The target was UDP-4-amino-4,6-dideoxy-N-acetyl-beta-L-altrosamine N-acetyltransferase from Bacillales.

Target sequence: MNPDDFKLVRLEEEHLAVVLKWRNSDKVRKMMYNENIITNEEHVKWFESLRNSEVTQLKVLLYLETPIGVVNFNKINHFDNTCYWGFYIGESNAPKGSGTMLGYLALSYIFENQNIRKVCSEIIAYNTQSVIFHQRMGFLEEGRLIEQVNKENELIDVILMAKFKHHWDHFKVELEEQIRRHH

Starting minibinder: MTDDEALVEALYLLAKHADPDELTDEEAEIVLRGVRYFPRSELGRRLRERYPGLTDEQILYRIASVAEYAAER

Here is the predicted structure of the unmutated complex.
């Protein structure tokens, strides 16, 4: 994959339709705390709320100028310089390695440009691919919330993972090499 | 499958696939079993001595990346 073909941009009005489509797909919905279908009206209201937010940022991953995925940074804490993140690749025909590119660009942005020292994730335990992705990106497991969520009368654990700025410079070099090898 | 066998298969699967969404659910569970076992494995013990500043996961994913390179030859 060529890193220059990918870029991370701010969510704009032109992206709303495709992001809503992705968010309402079965694949994406099942990995969210809230699985409900989001209406267009709720989606627009949410977008307007982002304009003035100091605690949430949302970015769109482009491949050759075409949106293919989303990352959000939320619960941004300006006193502790921590945040949470969540992400997905929305397009089924996205190039192989797009998830890795999203992680690389998102972590570069948040650690290098946004004065964040720790990025946290909450992963529903059956989202095994996300757990593996976070491990591959060098996240550390910090805990497990036992029977945290109820989905269809099954109580499911939530896994807590985090990555730190002070290890990013070293990890970034290795990640860039991995990206180049898959080119 | 034994824990040692799960570790070997986990390394193979990680070397074979660029992104985890290429794994089936069954393959992903094997990978996680191997990752969970690695710290207790003989391989994990030996590699931790060589790389004392890295977590076990960091070591594991580094050797999986090397295995991918060798497998392409």
């Amino acid at each position: 994959m060529n890193p220059d073909d990918f870029k991370l941009v701010r969510l704009e009005e032109e992206h709303l339709a495709v992001v809503l489509k992705w968010r309402n797909s079965d694949k994406v919905r099942k990995m969210m705390y809230n699985e409900n279908i989001i209406t267009n009206e709720e989606h627009v209201k949410w977008f307007e709320s982002l304009r003035n937010s100091e605690v949430t940022q949302l970015k769109v991953l482009l491949y050759l100028e075409t949106p293919i995925g989303v990352v959000n940074f939320n619960k941004i804490n300006h006193f502790d310089n921590t945040c949470y993140w969540g992400f997905y690749i929305g397009e089924s025909n996205a190039p192989k390695g797009s998830g890795t590119m999203l992680g690389y660009l998102a972590l570069s942005y948040i650690f290098e440009n946004q004065n964040i020292r720790k990025v946290c994730s909450e992963i529903i335990a059956y989202n095994t691919q996300s757990v593996i992705f976070h491990q591959r990106m060098g996240f550390l497991e910090e805990g497990r919330l036992i029977e945290q969520v109820n989905k269809e009368n099954e109580l499911i654990d939530v896994i807590l993972m985090a990555k730190f700025k002070h290890h990013w410079d070293h990890f970034k070099v290795e990640l860039e090499e991995q990206i180049r090898r898959h080119h | 499958m034994t824990d040692d066998e799960a570790l070997v298969e986990a390394l193979y699967l990680l070397a074979k696939h660029a992104d985890p969404d290429e794994l089936t659910d069954e393959e992903a569970e094997i990978v996680l079993r191997g990752v969970r076992y690695f710290p207790r494995s003989e391989l994990g013990r030996r590699l931790r001595e060589r790389y004392p500043g890295l977590t076990d996961e960091q070591i594991l994913y580094r050797i999986a990346s090397v295995a991918e390179y060798a497998a392409e030859r």

All structures and binding outcomes here came from computation, not measurement.

When H17→Y, P20→A and A71→R were modeled in the binder's loops, the complex was destabilized. Neither the starting design nor this mutant settled reliably on the target, so contacts could not explain the loss.

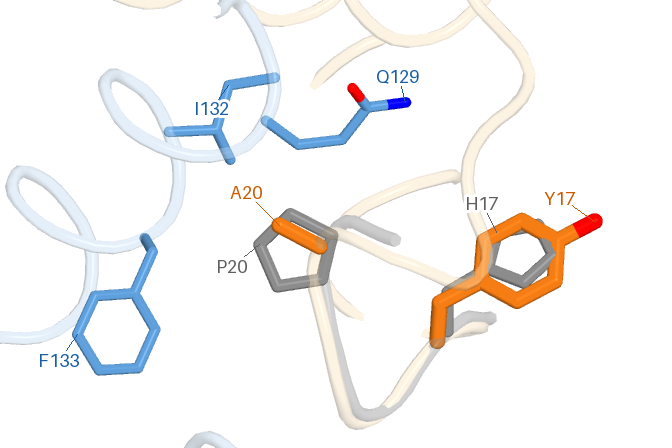
P20→A and H17→Y near target Q129, I132 and F133, with old side chains gray, new ones orange and target residues blue. The close-ups each come from a single predicted structure, whose polar contacts are dashed; the discussion ignores those that don't recur across predictions.

Benchmarked against the running best, still the starting design, the mutant with E29→Q, T55→F and Y61→H ranked lower for predicted binding. These edits, in helix 2, a loop and helix 4, left its placement just as uncertain.

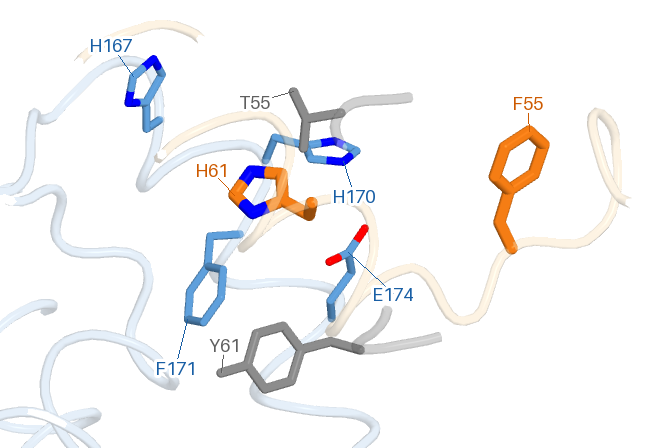
Y61→H and T55→F with target H167, H170, F171 and E174, the old binder overlaid on the new pose.

From what the model said, A28→E in helix 2 and E68→L in a loop likely diminished binding. One added a negative charge and the other removed one, but there was still no dependable interface to interpret.

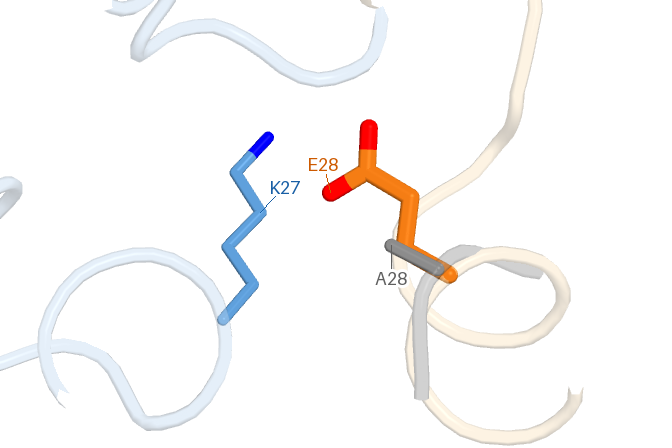
A28→E with target K27, the old binder overlaid on the new pose.

Predicted binding after D4→E and S65→G improved, and this mutant became the running best. The binder now took a defined position, although E4 in helix 1 made no lasting contact and G65 in helix 4 only grazed target R181. Removing the serine side chain may have let that helix approach, but the edits were not separated.

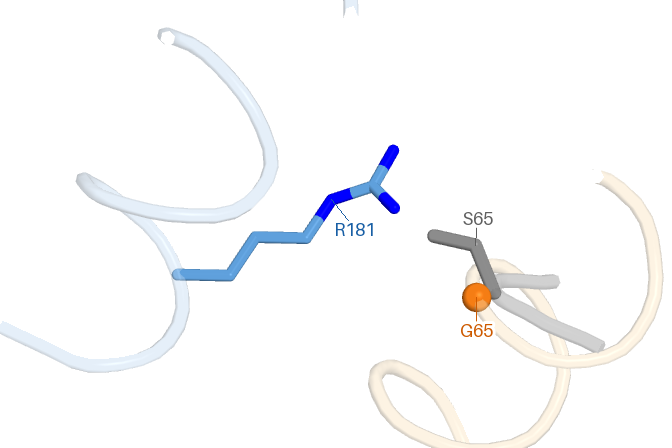
S65→G beside target R181.

Expected affinity after D25→T, E57→Q and Y61→R stood far below that of the running best. Binder D25 in helix 2 had hydrogen-bonded to target Q129. In helix 4, E57 had rested against target Q135, while Y61 had hydrogen-bonded to Q135 and lain against it and R136. The mutant had no clear placement. An arginine beside the positive R136 was plausibly a poor substitute for the aromatic ring.

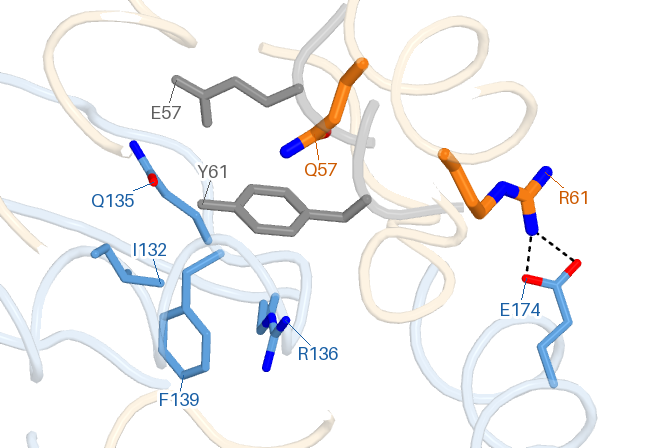
Y61→R and E57→Q with target I132, Q135, R136, F139 and E174.

When P20→A and E57→V were modeled, the complex was greatly stabilized, and both edits were kept. Loop residue A20 sat against target Q129, I132 and F133, as proline had, and V57 kept the contact with Q135. Binder L23 newly reached I132. Alanine may have let the loop settle onto this largely nonpolar patch, and valine removed a charge from the interface, but their shares of the gain were unknown.

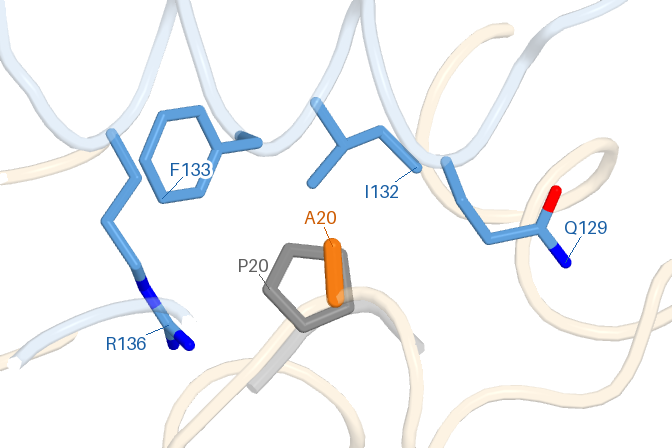
P20→A with target Q129, I132, F133 and R136.

Against the new running best, the mutant with V35→N, L47→V and R62→H ranked far lower for predicted binding and had no trustworthy pose. Binder R62 in helix 4 had formed a salt bridge with target E174. V35 in helix 2 had only brushed Q135, and L47 in helix 3 had no persistent target contact. Either the lost bridge or disturbed packing within the binder could have been responsible.

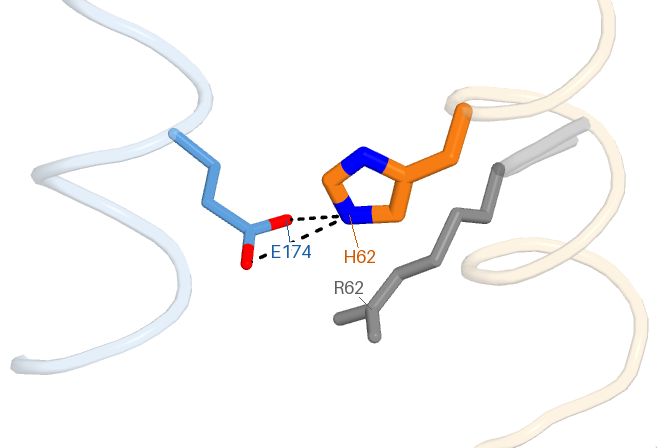
R62→H beside target E174.

According to the model, E29→I and L32→F in helix 2 likely diminished binding sharply, leaving the pose uncertain. Binder E29 had scarcely met target T128, whereas L32 had nestled against T128, V131 and I132. A rigid phenyl ring may have been too bulky there.

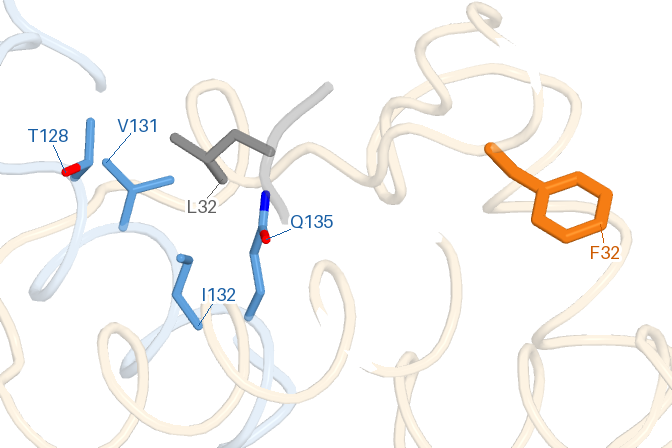
L32→F with target T128, V131, I132 and Q135, overlaid on the earlier pose.

Computed binding after V8→A, R62→H and A67→G improved, and these edits were carried forward. H62 replaced the salt bridge to target E174 with a hydrogen bond, and binder E68 lost its hydrogen bond to H182. Positions 8 and 67 had no sustained target contact before or after, so the contacts did not explain the gain. Histidine was evidently tolerated at 62, which cast suspicion on V35→N and L47→V in the earlier loss.

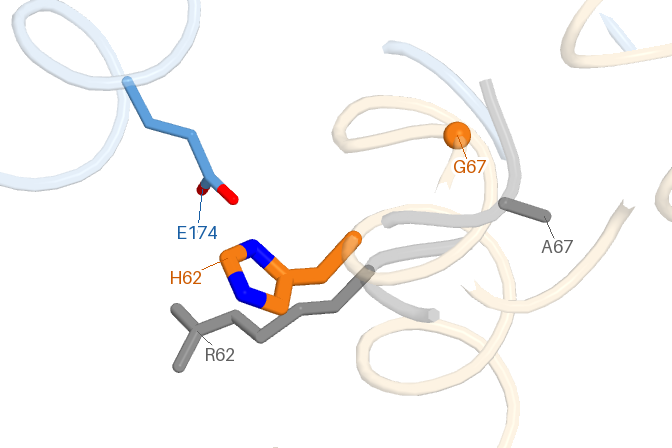
R62→H and A67→G, with target E174.

Predicted affinity after E29→Y, T55→F and H62→Y stood far below that of the running best, with no reliable pose. Binder E29 and T55 had only skimmed target T128 and L140, respectively, while H62 had bonded to E174. Three aromatic replacements may have crowded the interface.

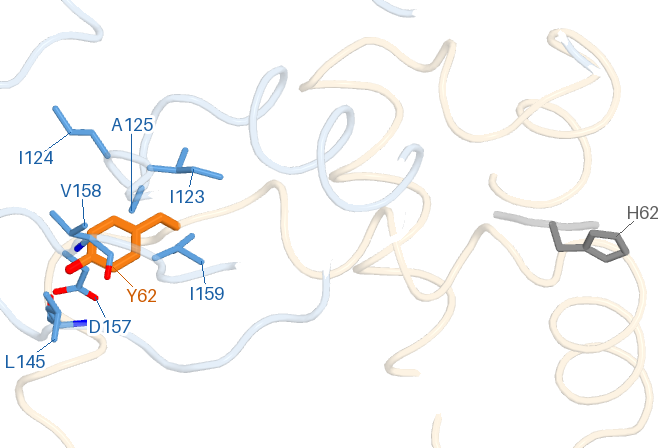
H62→Y overlaid on the earlier pose, with target residues including I123, I124, A125 and L145.

When A20→S, L23→Y and Y61→Q were modeled, the complex was severely destabilized and its arrangement became uncertain. All three original binder residues had leaned on target I132, and Y61 had also engaged Q135 and R136. Each replacement was more polar, probably a poor match for the isoleucine's hydrocarbon surface.

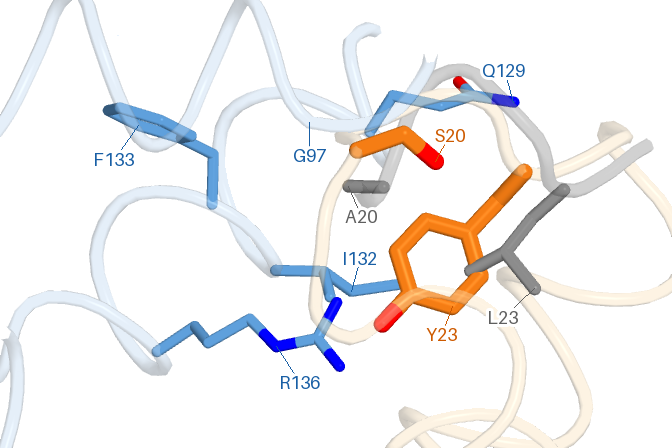
A20→S and L23→Y overlaid on the earlier pose, with target G97, Q129, I132, F133 and R136.

Benchmarked against the running best, the mutant with loop edits A18→L and L54→M ranked about equally for predicted binding and was not kept. L18 retained the backbone hydrogen bonds to target T100 and R136 and the contact with H182, and added packing against T100 and Q178. Binder L14 gained packing on R136 and A15 a backbone bond to H182, while M54 stayed disengaged. Extra contacts did not guarantee a better prediction.

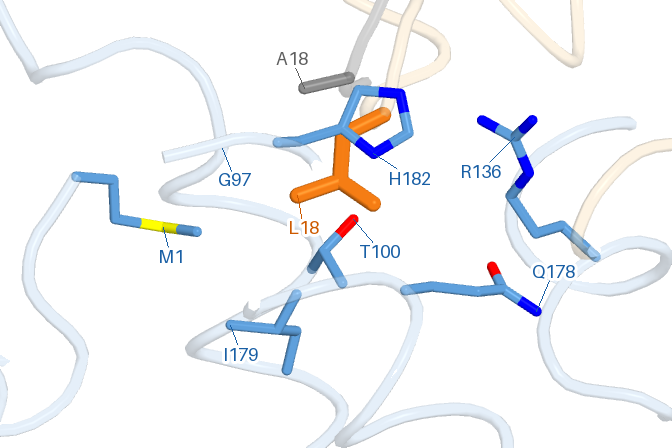
A18→L with target residues including T100, R136, Q178 and H182.

From what the model said, H17→A, L32→D and G65→K likely diminished binding greatly, and the binder lost its defined position. H17 had bonded to target R136 through its backbone, which alanine could in principle also do. The other edits looked more suspect: aspartate put a charge where leucine had met target T128 and I132, and lysine added bulk and positive charge near Q178 and R181.

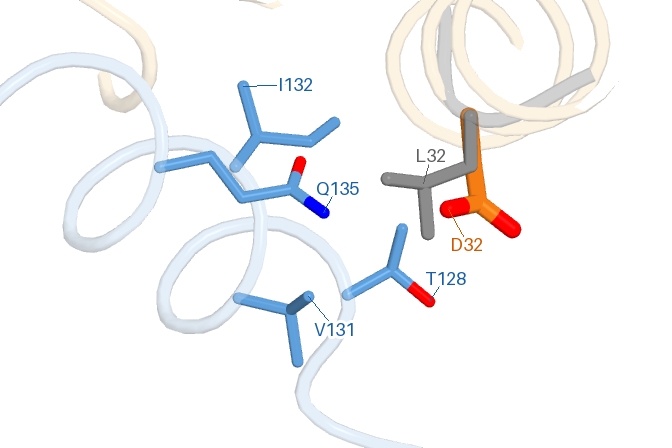
L32→D with target T128, V131, I132 and Q135.

Modeled binding after L14→N and L54→Y deteriorated badly. N14 in helix 1 hydrogen-bonded to target R136, as the leucine's backbone had. Y54 gained packing and hydrogen bonds with target H170 and E174, and binder H62 reached F171 and the R136 backbone, while binder Q58 lost contact with L140. These mostly added contacts did not account for the drop; L14 may have been supporting the binder's own fold.

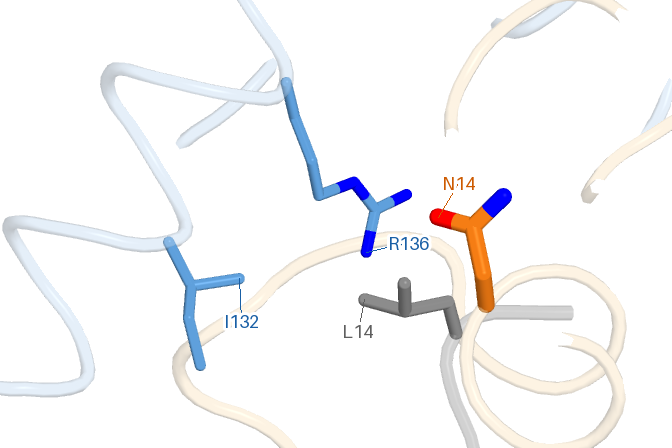
L14→N with target I132 and R136.

Expected affinity after R45→K and H62→V stood far below that of the running best, and the pose was unresolved. Binder R45 in helix 3 had made no regular target contact. Valine's side chain could not replace the hydrogen bond from H62 to target E174, making it the likelier culprit.

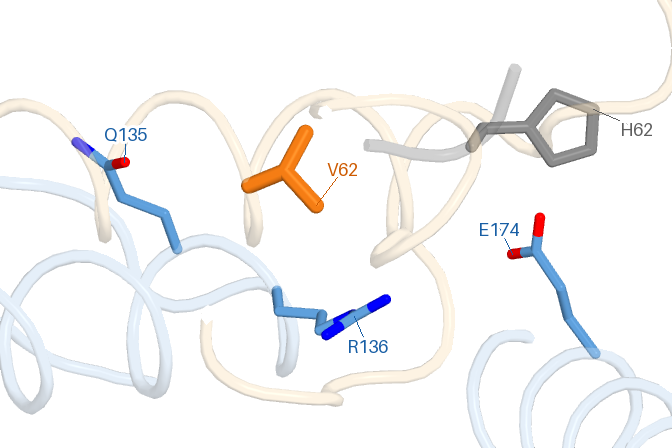
H62→V with target Q135, R136 and E174, overlaid on the earlier pose.

When A20→D and V57→E were modeled, the complex was strongly destabilized and the binder shifted. D20 left target Q129, I132 and F133 to contact G97, G99 and T100, hydrogen-bonding to the last two. Binder D19 rearranged its contacts with G97, A18 lost its bond to T100, and the restored E57 only grazed Q135 and F139. The aspartate seemed to have abandoned a nonpolar site for polar partners, pulling the loop out of place.

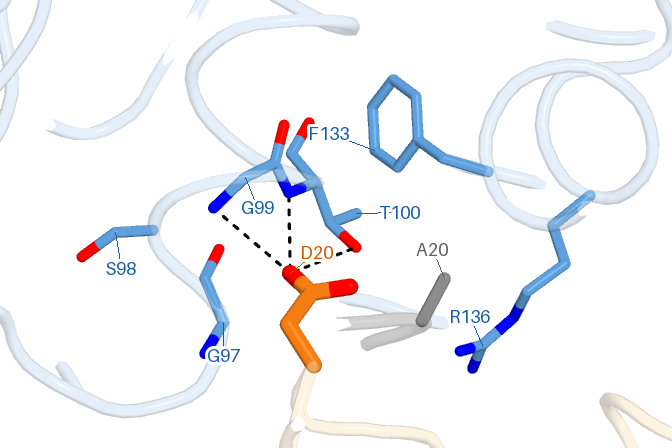
A20→D with target G97, S98, G99, T100, F133 and R136, the old binder overlaid on the new pose.

The best design overall carried D4→E, V8→A, P20→A, E57→V, R62→H, S65→G and A67→G. It ranked far above the start for predicted binding, with a confidently modeled interface.

Final sequence: MTDEEALAEALYLLAKHADADELTDEEAEIVLRGVRYFPRSELGRRLRERYPGLTDVQILYHIAGVGEYAAER

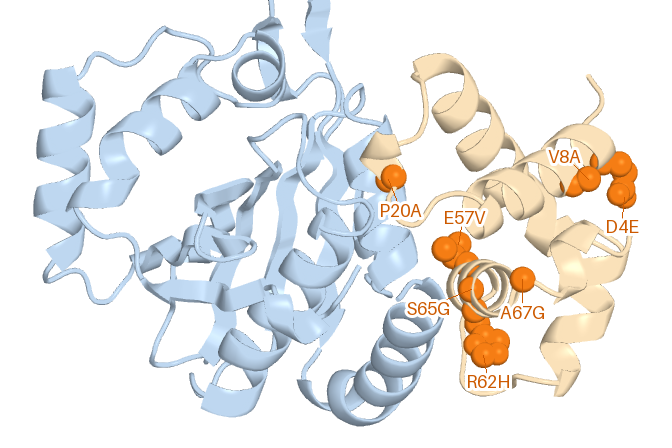
The final complex, with the target pale blue, the binder pale orange and side chains that differ from the start as orange spheres.

The predictions favored nonpolar cover around target I132: a small A20, aliphatic L23, V31 and L32, and aromatic Y61, which also hydrogen-bonded to Q135 while V57 lay against that glutamine. Polar contacts surrounded this patch. The backbones of binder L14, H17 and A18 bonded to target R136, D19 held the backbone from G97 to T100, and D25 bonded to Q129. Binder Q58 met the G138 backbone and L140, and position 62 suited a hydrogen-bond donor for E174, histidine or arginine. Glycine was favored at 65.

The predictions disfavored mutants with polar or charged residues at 20, aspartate or phenylalanine at 32, tyrosine or valine at 62, lysine at 65, or any tested replacement of Y61. Because every mutant combined edits, these remained inferences about individual positions.